# A nanobody against a Saprospiraceae toxin

The binder covers a largely helical surface of a toxin from Saprospiraceae, where aromatic side chains lie among lysines and other polar residues.

Target sequence: MRFTFEISKLALNDLDEIWKYTAQQWSKQQANKYYKEIFQLINEICNNSELGKSIDEVKNGHRRINVKSHMIVYKIVNEKIYIDRILHQKMDIEKHLIE

Starting nanobody sequence: EVQLLESGGGEVQPGGSLRLSCAASGFTISDDIMSWYRQAPGKQREWVSEILLLGRTYYAESVKGRFTISRDNAKNTLYLQMSSLRAEDTAVYYCAKLGDDSDDPDAYHWGQGTLVTVKP

Predicted starting complex, target first:
């Protein structure tokens, strides 16, 4: 069964920063490609909500999955996927999720 | 098959307005990132504006504040509302999307273009 998704305000801002950085460092073409890849993975999570690795030890009920140099941090509530953050994989998840 | 068809170009006086349309078929525009480009005679094609999957928009500095990109998902149509037009805006305008073709994953799909002429 396919779930729906919702993207948090913080994750929307994360996406904006990823697009801007990628466009500035490489090209708008690469930024669009990477942006689409992130959404492709979000759709895969909606088709298999437990695709990401559990991170309950950091924040209860949360999962993470990598896409290139970033990770999508999400949770599942009532057959809906909530995308909490999209962070660079070198970031400290605990510091950025406590907010 | 992906097809993009621009329309709405024409001649306009400086300071005037035009609304360009791009009718899309073969895909759903709300599922993709859509772009406007333009090419003046003898120049390279340049990026003008972009609308992302969730509606976030970006603009080239030269058009910021004067052009607005939008889409109508029910009509599967992309728009570029142009105002305060200047002579340097004279160009053929193209809508575009990045292709999903595995044979050439960096290729854009382009329309045929619509000519905008801003008279002196």
């Amino acid at each position: 069964m396919r779930f729906t998704f919702e993207i948090s305000k913080l994750a929307l801002n994360d996406l904006d920063e990823i697009w801007k950085y990628t466009a500035q460092q490489w090209s708008k073409q690469q930024a669009n490609k990477y942006y689409k890849e992130i959404f492709q993975l979000i759709n895969e999570i909606c088709n298999n909500s437990e695709l990401g690795k559990s991170i309950d030890e950091v924040k209860n009920g949360h999962r993470r999955i990598n896409v290139k140099s970033h990770m999508i941090v999400y949770k599942i509530v009532n057959e809906k996927i909530y995308i909490d953050r999209i962070l660079h994989q070198k970031m400290d998840i605990e510091k950025h999720l406590i907010e | 098959e992906v097809q993009l068809l621009e329309s709405g170009g024409g001649e306009v006086q400086p300071g005037g307005s035009l609304r360009l349309s791009c009718a899309a078929s073969g895909f759903t525009i709300s599922d993709d990132i859509m772009s406007w480009y333009r090419q003046a005679p003898g120049k390279q094609r340049e990026w003008v504006s972009e609308i992302l999957l969730l509606g976030r928009t970006y603009y080239a500095e030269s058009v910021k504040g004067r052009f607005t990109i939008s889409r109508d998902n029910a009509k599967n149509t992309l728009y570029l509302q142009m105002s305060s037009l200047r002579a340097e805006d004279t160009a053929v305008y193209y809508c575009a999307k990045l292709g999903d073709d595995s044979d050439d994953p960096d290729a854009y799909h382009w329309g045929q273009g619509t000519l905008v002429t801003v008279k002196p």

Nothing here is measured: every structure and every effect on binding is a model's prediction. Residues are numbered sequentially along each chain, rather than by an antibody scheme. Each candidate makes one substitution in the binder and is compared with the best design so far.

## CDR2 and the aromatic surface

Problem: With L53P in CDR2, is binding to the target tightened or loosened?

Solution: Greatly tightened, the prediction says. Proline lies against the target's Y35 and F39 as leucine does, but the binder shifts. Its L54 now reaches target F5 and L12 and forms a backbone hydrogen bond to Y35. Binder K97 moves away from the like charge of target K36, while some packing on target W19 and K33 is lost. Proline restricts the backbone and may hold the loop in a better-fitting shape. L53P is carried forward.

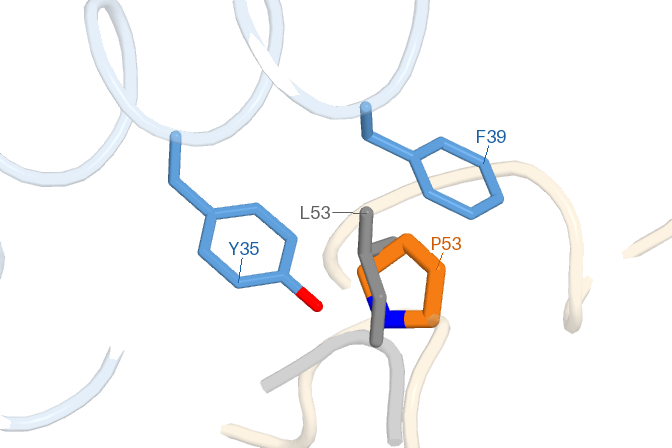
L53P, with the old side chain in gray, the new one in orange and target residues Y35 and F39 in blue. Only one of the repeated predictions is pictured each time, with dashes for its possible hydrogen bonds; a bond that most other predictions lack is treated as absent in the text.

Problem: Does Y58V in CDR2 disrupt the binder's association with the target?

Solution: Yes, association is predicted to weaken. Tyrosine hydrogen-bonds to target D16 and rests against W19, whereas valine keeps only the W19 contact. Binder R56 also trades packing on target D16 for W19. Valine may be too nonpolar for this spot, and tyrosine stays.

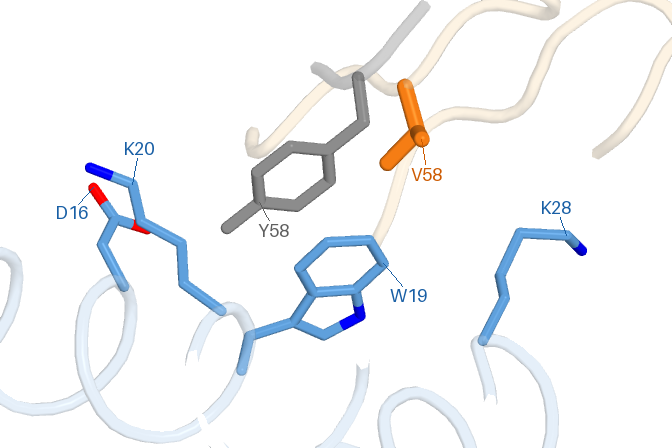
Y58V with target residues D16, W19, K20 and K28.

Problem: In your opinion, does L54W in CDR2 push the binder's affinity up or down?

Solution: Far down, in the model. Leucine nestles among the target's F5, I7, L12 and F39, and with tryptophan the binder has no reliable placement. The double ring is probably too bulky for this hydrophobic patch, and the candidate is dropped.

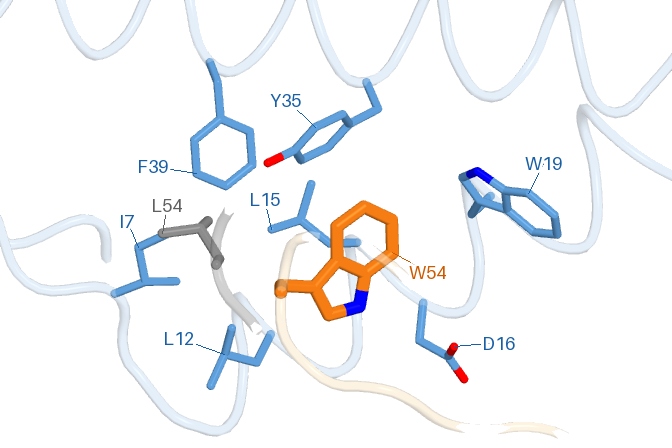
L54W among target residues including I7, L12, Y35 and F39.

Problem: Does L54S, at the same position, tighten or loosen binding?

Solution: Predicted binding loosens greatly, and no convincing complex emerges. Small, polar serine presumably cannot cover the nonpolar side chains that leucine buries, so leucine remains.

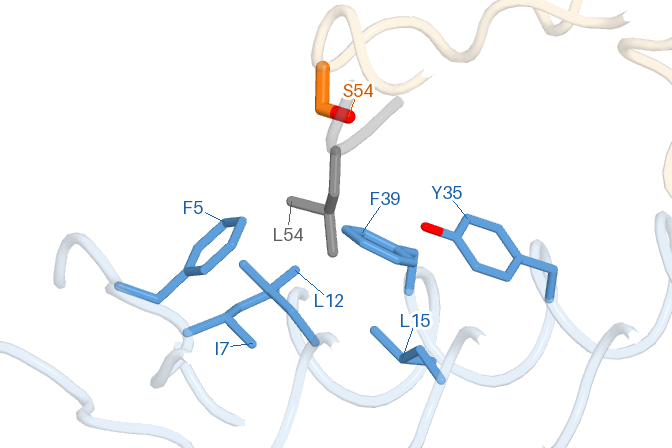
L54S with target residues including F5, I7, L12 and F39.

## CDR3 and CDR1 along the target helix

Problem: Does G99D in CDR3 disrupt association with the target?

Solution: Yes, modelled association suffers. Glycine's backbone hydrogen-bonds to target K36, but aspartate finds no lasting partner. Binder D100 gains a salt bridge to that lysine, while binder D103 loses one to target K33. The loop may depend on glycine's flexibility, and G99 is kept.

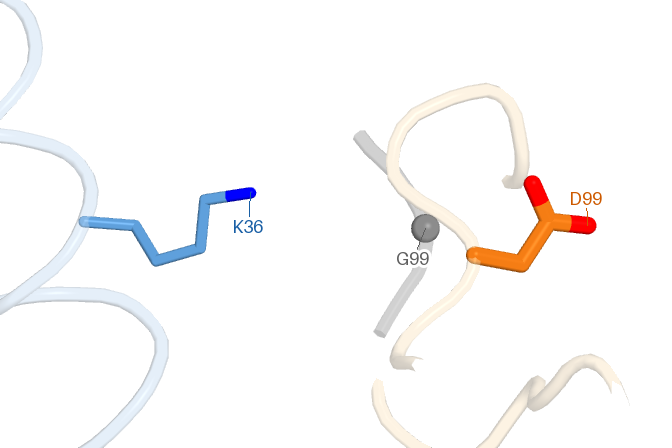
G99D with target residue K36.

Problem: Which way would you expect D31F in CDR1 to move affinity?

Solution: Down, by prediction. Aspartate only grazes target F39, and phenylalanine settles against it, yet binder D103 loses its packing and salt bridge with target K33. That loss may outweigh the new aromatic contact. The candidate is set aside.

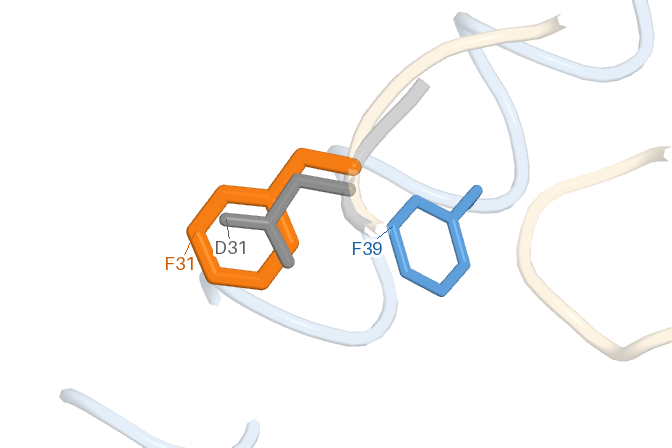
D31F beside target residue F39.

Problem: With I33L in CDR1, is binding tightened or loosened?

Solution: Much loosened, by the look of the model. Isoleucine touches the target's N32, Y35 and K36, while leucine reaches only N32. Binder K97 also comes close to the like-charged target K36. The two side chains are isomers, so branching probably matters here. Isoleucine stays.

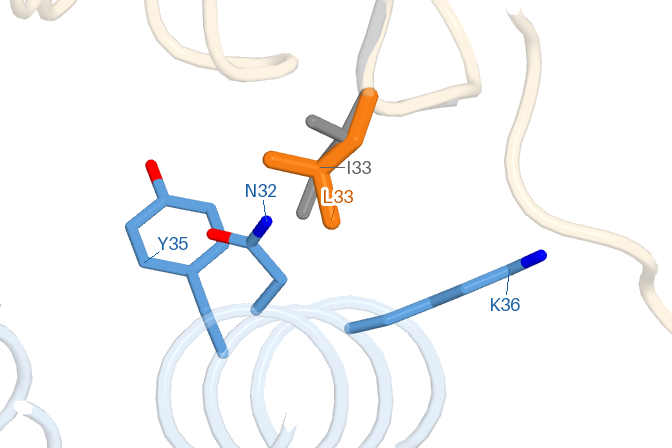
I33L with target residues N32, Y35 and K36.

## Around the target's Y35 and K36

Problem: Does L54D in CDR2 disrupt the binder's association with the toxin?

Solution: Yes, the predicted disruption is severe. Leucine's hydrophobic contacts and backbone hydrogen bond to target Y35 give way to a complex too uncertain to interpret. Burying a carboxylate among nonpolar side chains is likely to be costly, and the substitution is discarded.

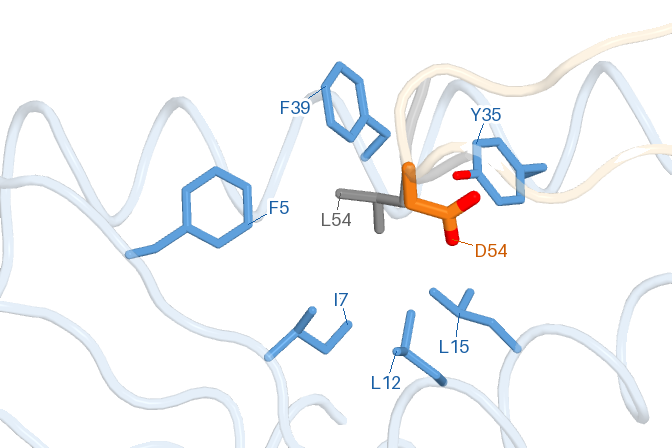
L54D laid onto the earlier design's pose, with target residues including F5, L12, Y35 and F39.

Problem: Would you say D32L in CDR1 pushes affinity up or down?

Solution: Computed affinity falls sharply. Aspartate forms a salt bridge with target K36, which leucine cannot do, and the binder no longer docks convincingly. A nonpolar group may be a poor neighbour for that lysine. D32 is retained.

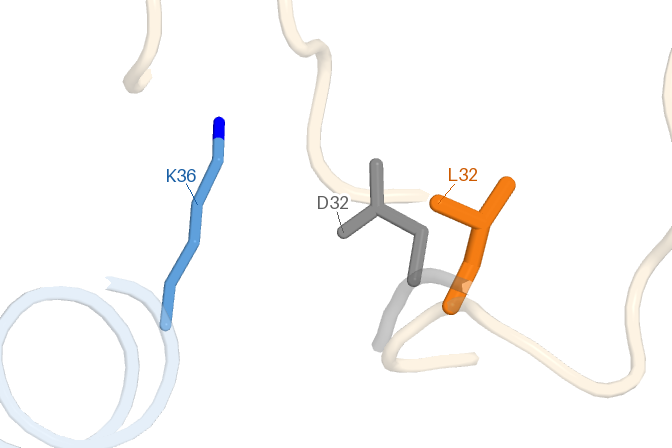
D32L beside target residue K36.

Problem: With I33W in CDR1, does binding become tighter or looser?

Solution: Far looser, according to the prediction, which yields no dependable arrangement of the two proteins. Tryptophan probably overfills the space that isoleucine occupies against target N32, Y35 and K36. The best design so far is unchanged.

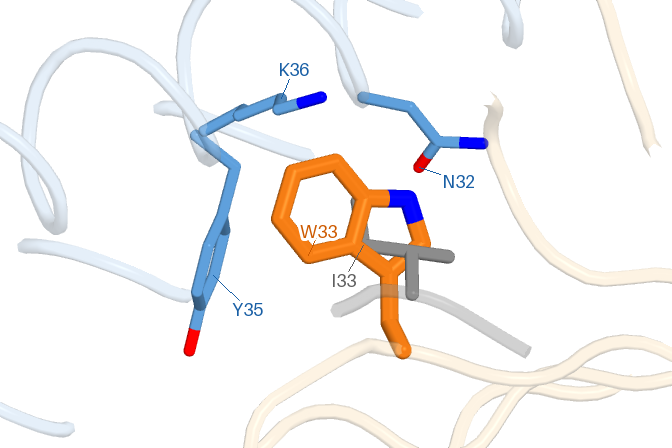
I33W with target residues N32, Y35 and K36.

## CDR2 beside the target's D16 and W19

Problem: Does Y58N in CDR2 disrupt association with the target?

Solution: No, association is predicted to improve. Asparagine keeps the contact with target W19 and gives up tyrosine's hydrogen bond to D16. Binder R56 moves its packing from target D16 to W19 and leaves the like charge of K20, while binder L54 loses touch with target L12.

Valine at position 58 produces much the same changes and fares worse, so these contacts do not explain the gain. Asparagine's polar amide may simply suit the surroundings better. Y58N is carried forward alongside L53P.

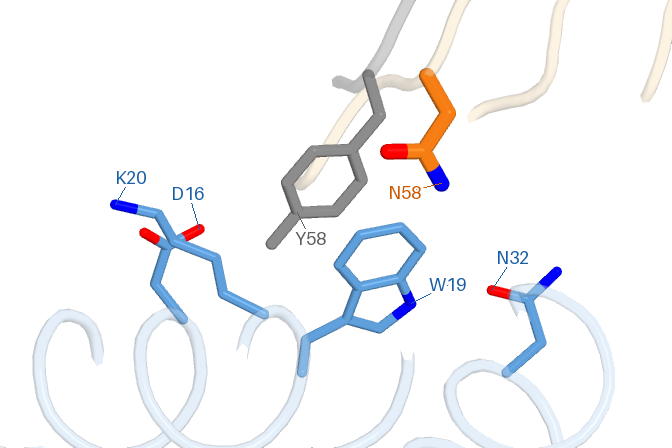
Y58N with target residues D16, W19, K20 and N32.

Problem: In your view, does R56M in CDR2 raise or lower affinity?

Solution: It lowers predicted affinity. Arginine forms a salt bridge with target D16 and leans on W19. Methionine touches both, and target K20 too, but has no charge. The added packing apparently cannot replace the ion pair, so arginine stays.

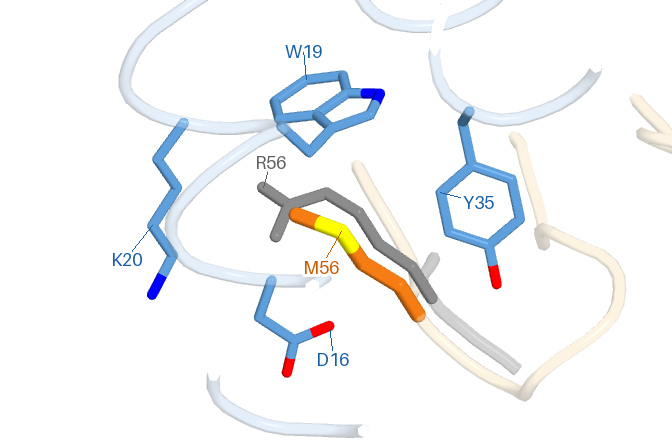
R56M with target residues D16, W19, K20 and Y35.

Problem: With R56L instead, is binding tightened or loosened?

Solution: Greatly loosened, as modelled. Leucine contacts target D16, W19 and Y35, and binder P105 picks up target Q29, but the salt bridge is again absent. Branched leucine may also adapt less readily than flexible methionine. The candidate is not kept.

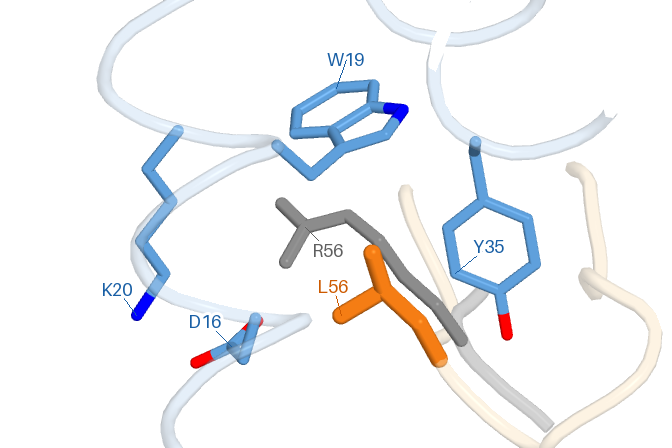
R56L with target residues D16, W19, K20 and Y35.

## The target's lysines and hydrophobic patch

Problem: Does D32E in CDR1 disrupt association?

Solution: No, predicted association is about the same. In the best design so far, aspartate only brushes target K36, and the longer glutamate makes a salt bridge with it. The cost of ordering a more flexible side chain may cancel the benefit. D32 remains.

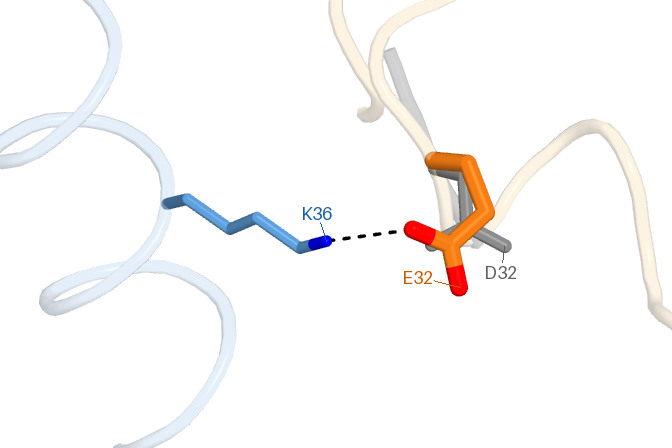
D32E beside target residue K36.

Problem: Do you expect E50M in CDR2 to send affinity up or down?

Solution: Steeply down, the model suggests. Glutamate lies along target K28, forms a salt bridge with it and hydrogen-bonds to target N32. Methionine is a poor substitute in either polar bond, which may be why no credible complex appears. Glutamate is retained.

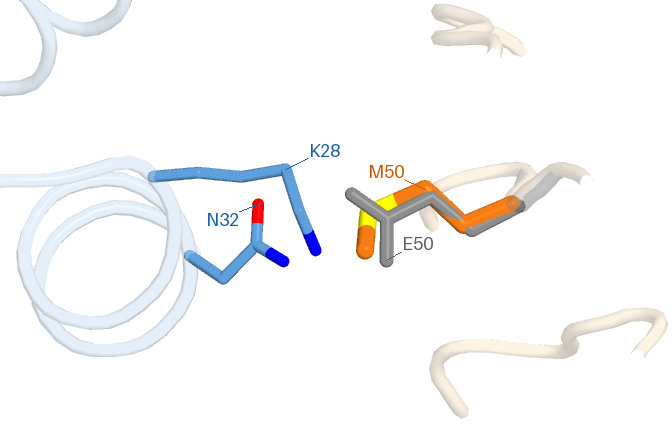
E50M laid onto the earlier design's pose, with target residues K28 and N32.

Problem: With L54Y in CDR2, is binding tightened or loosened?

Solution: Much loosened, by prediction. Leucine at this stage contacts target F5, L15 and F39 and makes a backbone hydrogen bond to Y35. Tyrosine exchanges target L15 for I7 and L12, and the hydrogen bond passes to binder P53. Target K36 gains a salt bridge with binder D100 but also a like-charged neighbour in binder K97. The contacts give no clear explanation, though the larger ring and its hydroxyl may fit poorly. Leucine stays.

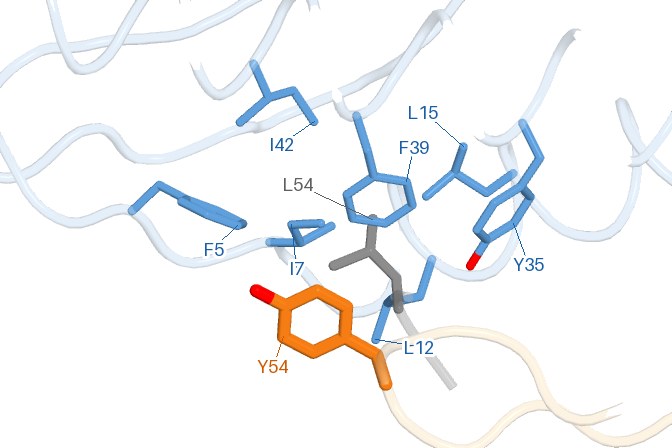
L54Y among target residues including F5, I7, L12, L15 and F39.

## The whole interface

The best design overall carries L53P and Y58N. It is predicted to bind far better than the starting nanobody, and its interface is modelled with confidence.

Final sequence: EVQLLESGGGEVQPGGSLRLSCAASGFTISDDIMSWYRQAPGKQREWVSEILPLGRTNYAESVKGRFTISRDNAKNTLYLQMSSLRAEDTAVYYCAKLGDDSDDPDAYHWGQGTLVTVKP

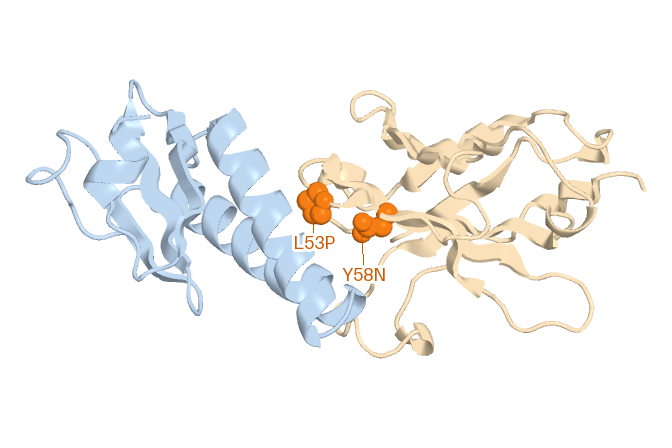
The final complex, with the target in pale blue, the binder in pale orange and the side chains introduced by L53P and Y58N as orange spheres.

The predictions favor a binder whose CDR2 supplies a closely fitted hydrophobic centre. Proline at 53 sits against target Y35 and F39, next to binder L52, and leucine at 54 meets target F5, L15 and F39. In CDR1, isoleucine at 33 suits the surface formed by target N32 and K36.

Around that centre, they favor complementary charges and polar groups: glutamate at 50 for target K28 and N32, arginine at 56 for target D16, asparagine at 58 beside target W19, and either acidic residue at 32 near target K36. They argue against hydrophobic replacements at these polar positions, against aromatic, small polar or acidic residues at 54, and against leucine or tryptophan at 33. They also prefer the binder's D31 to phenylalanine and its G99 to aspartate, even though each replacement brings a new contact to the interface.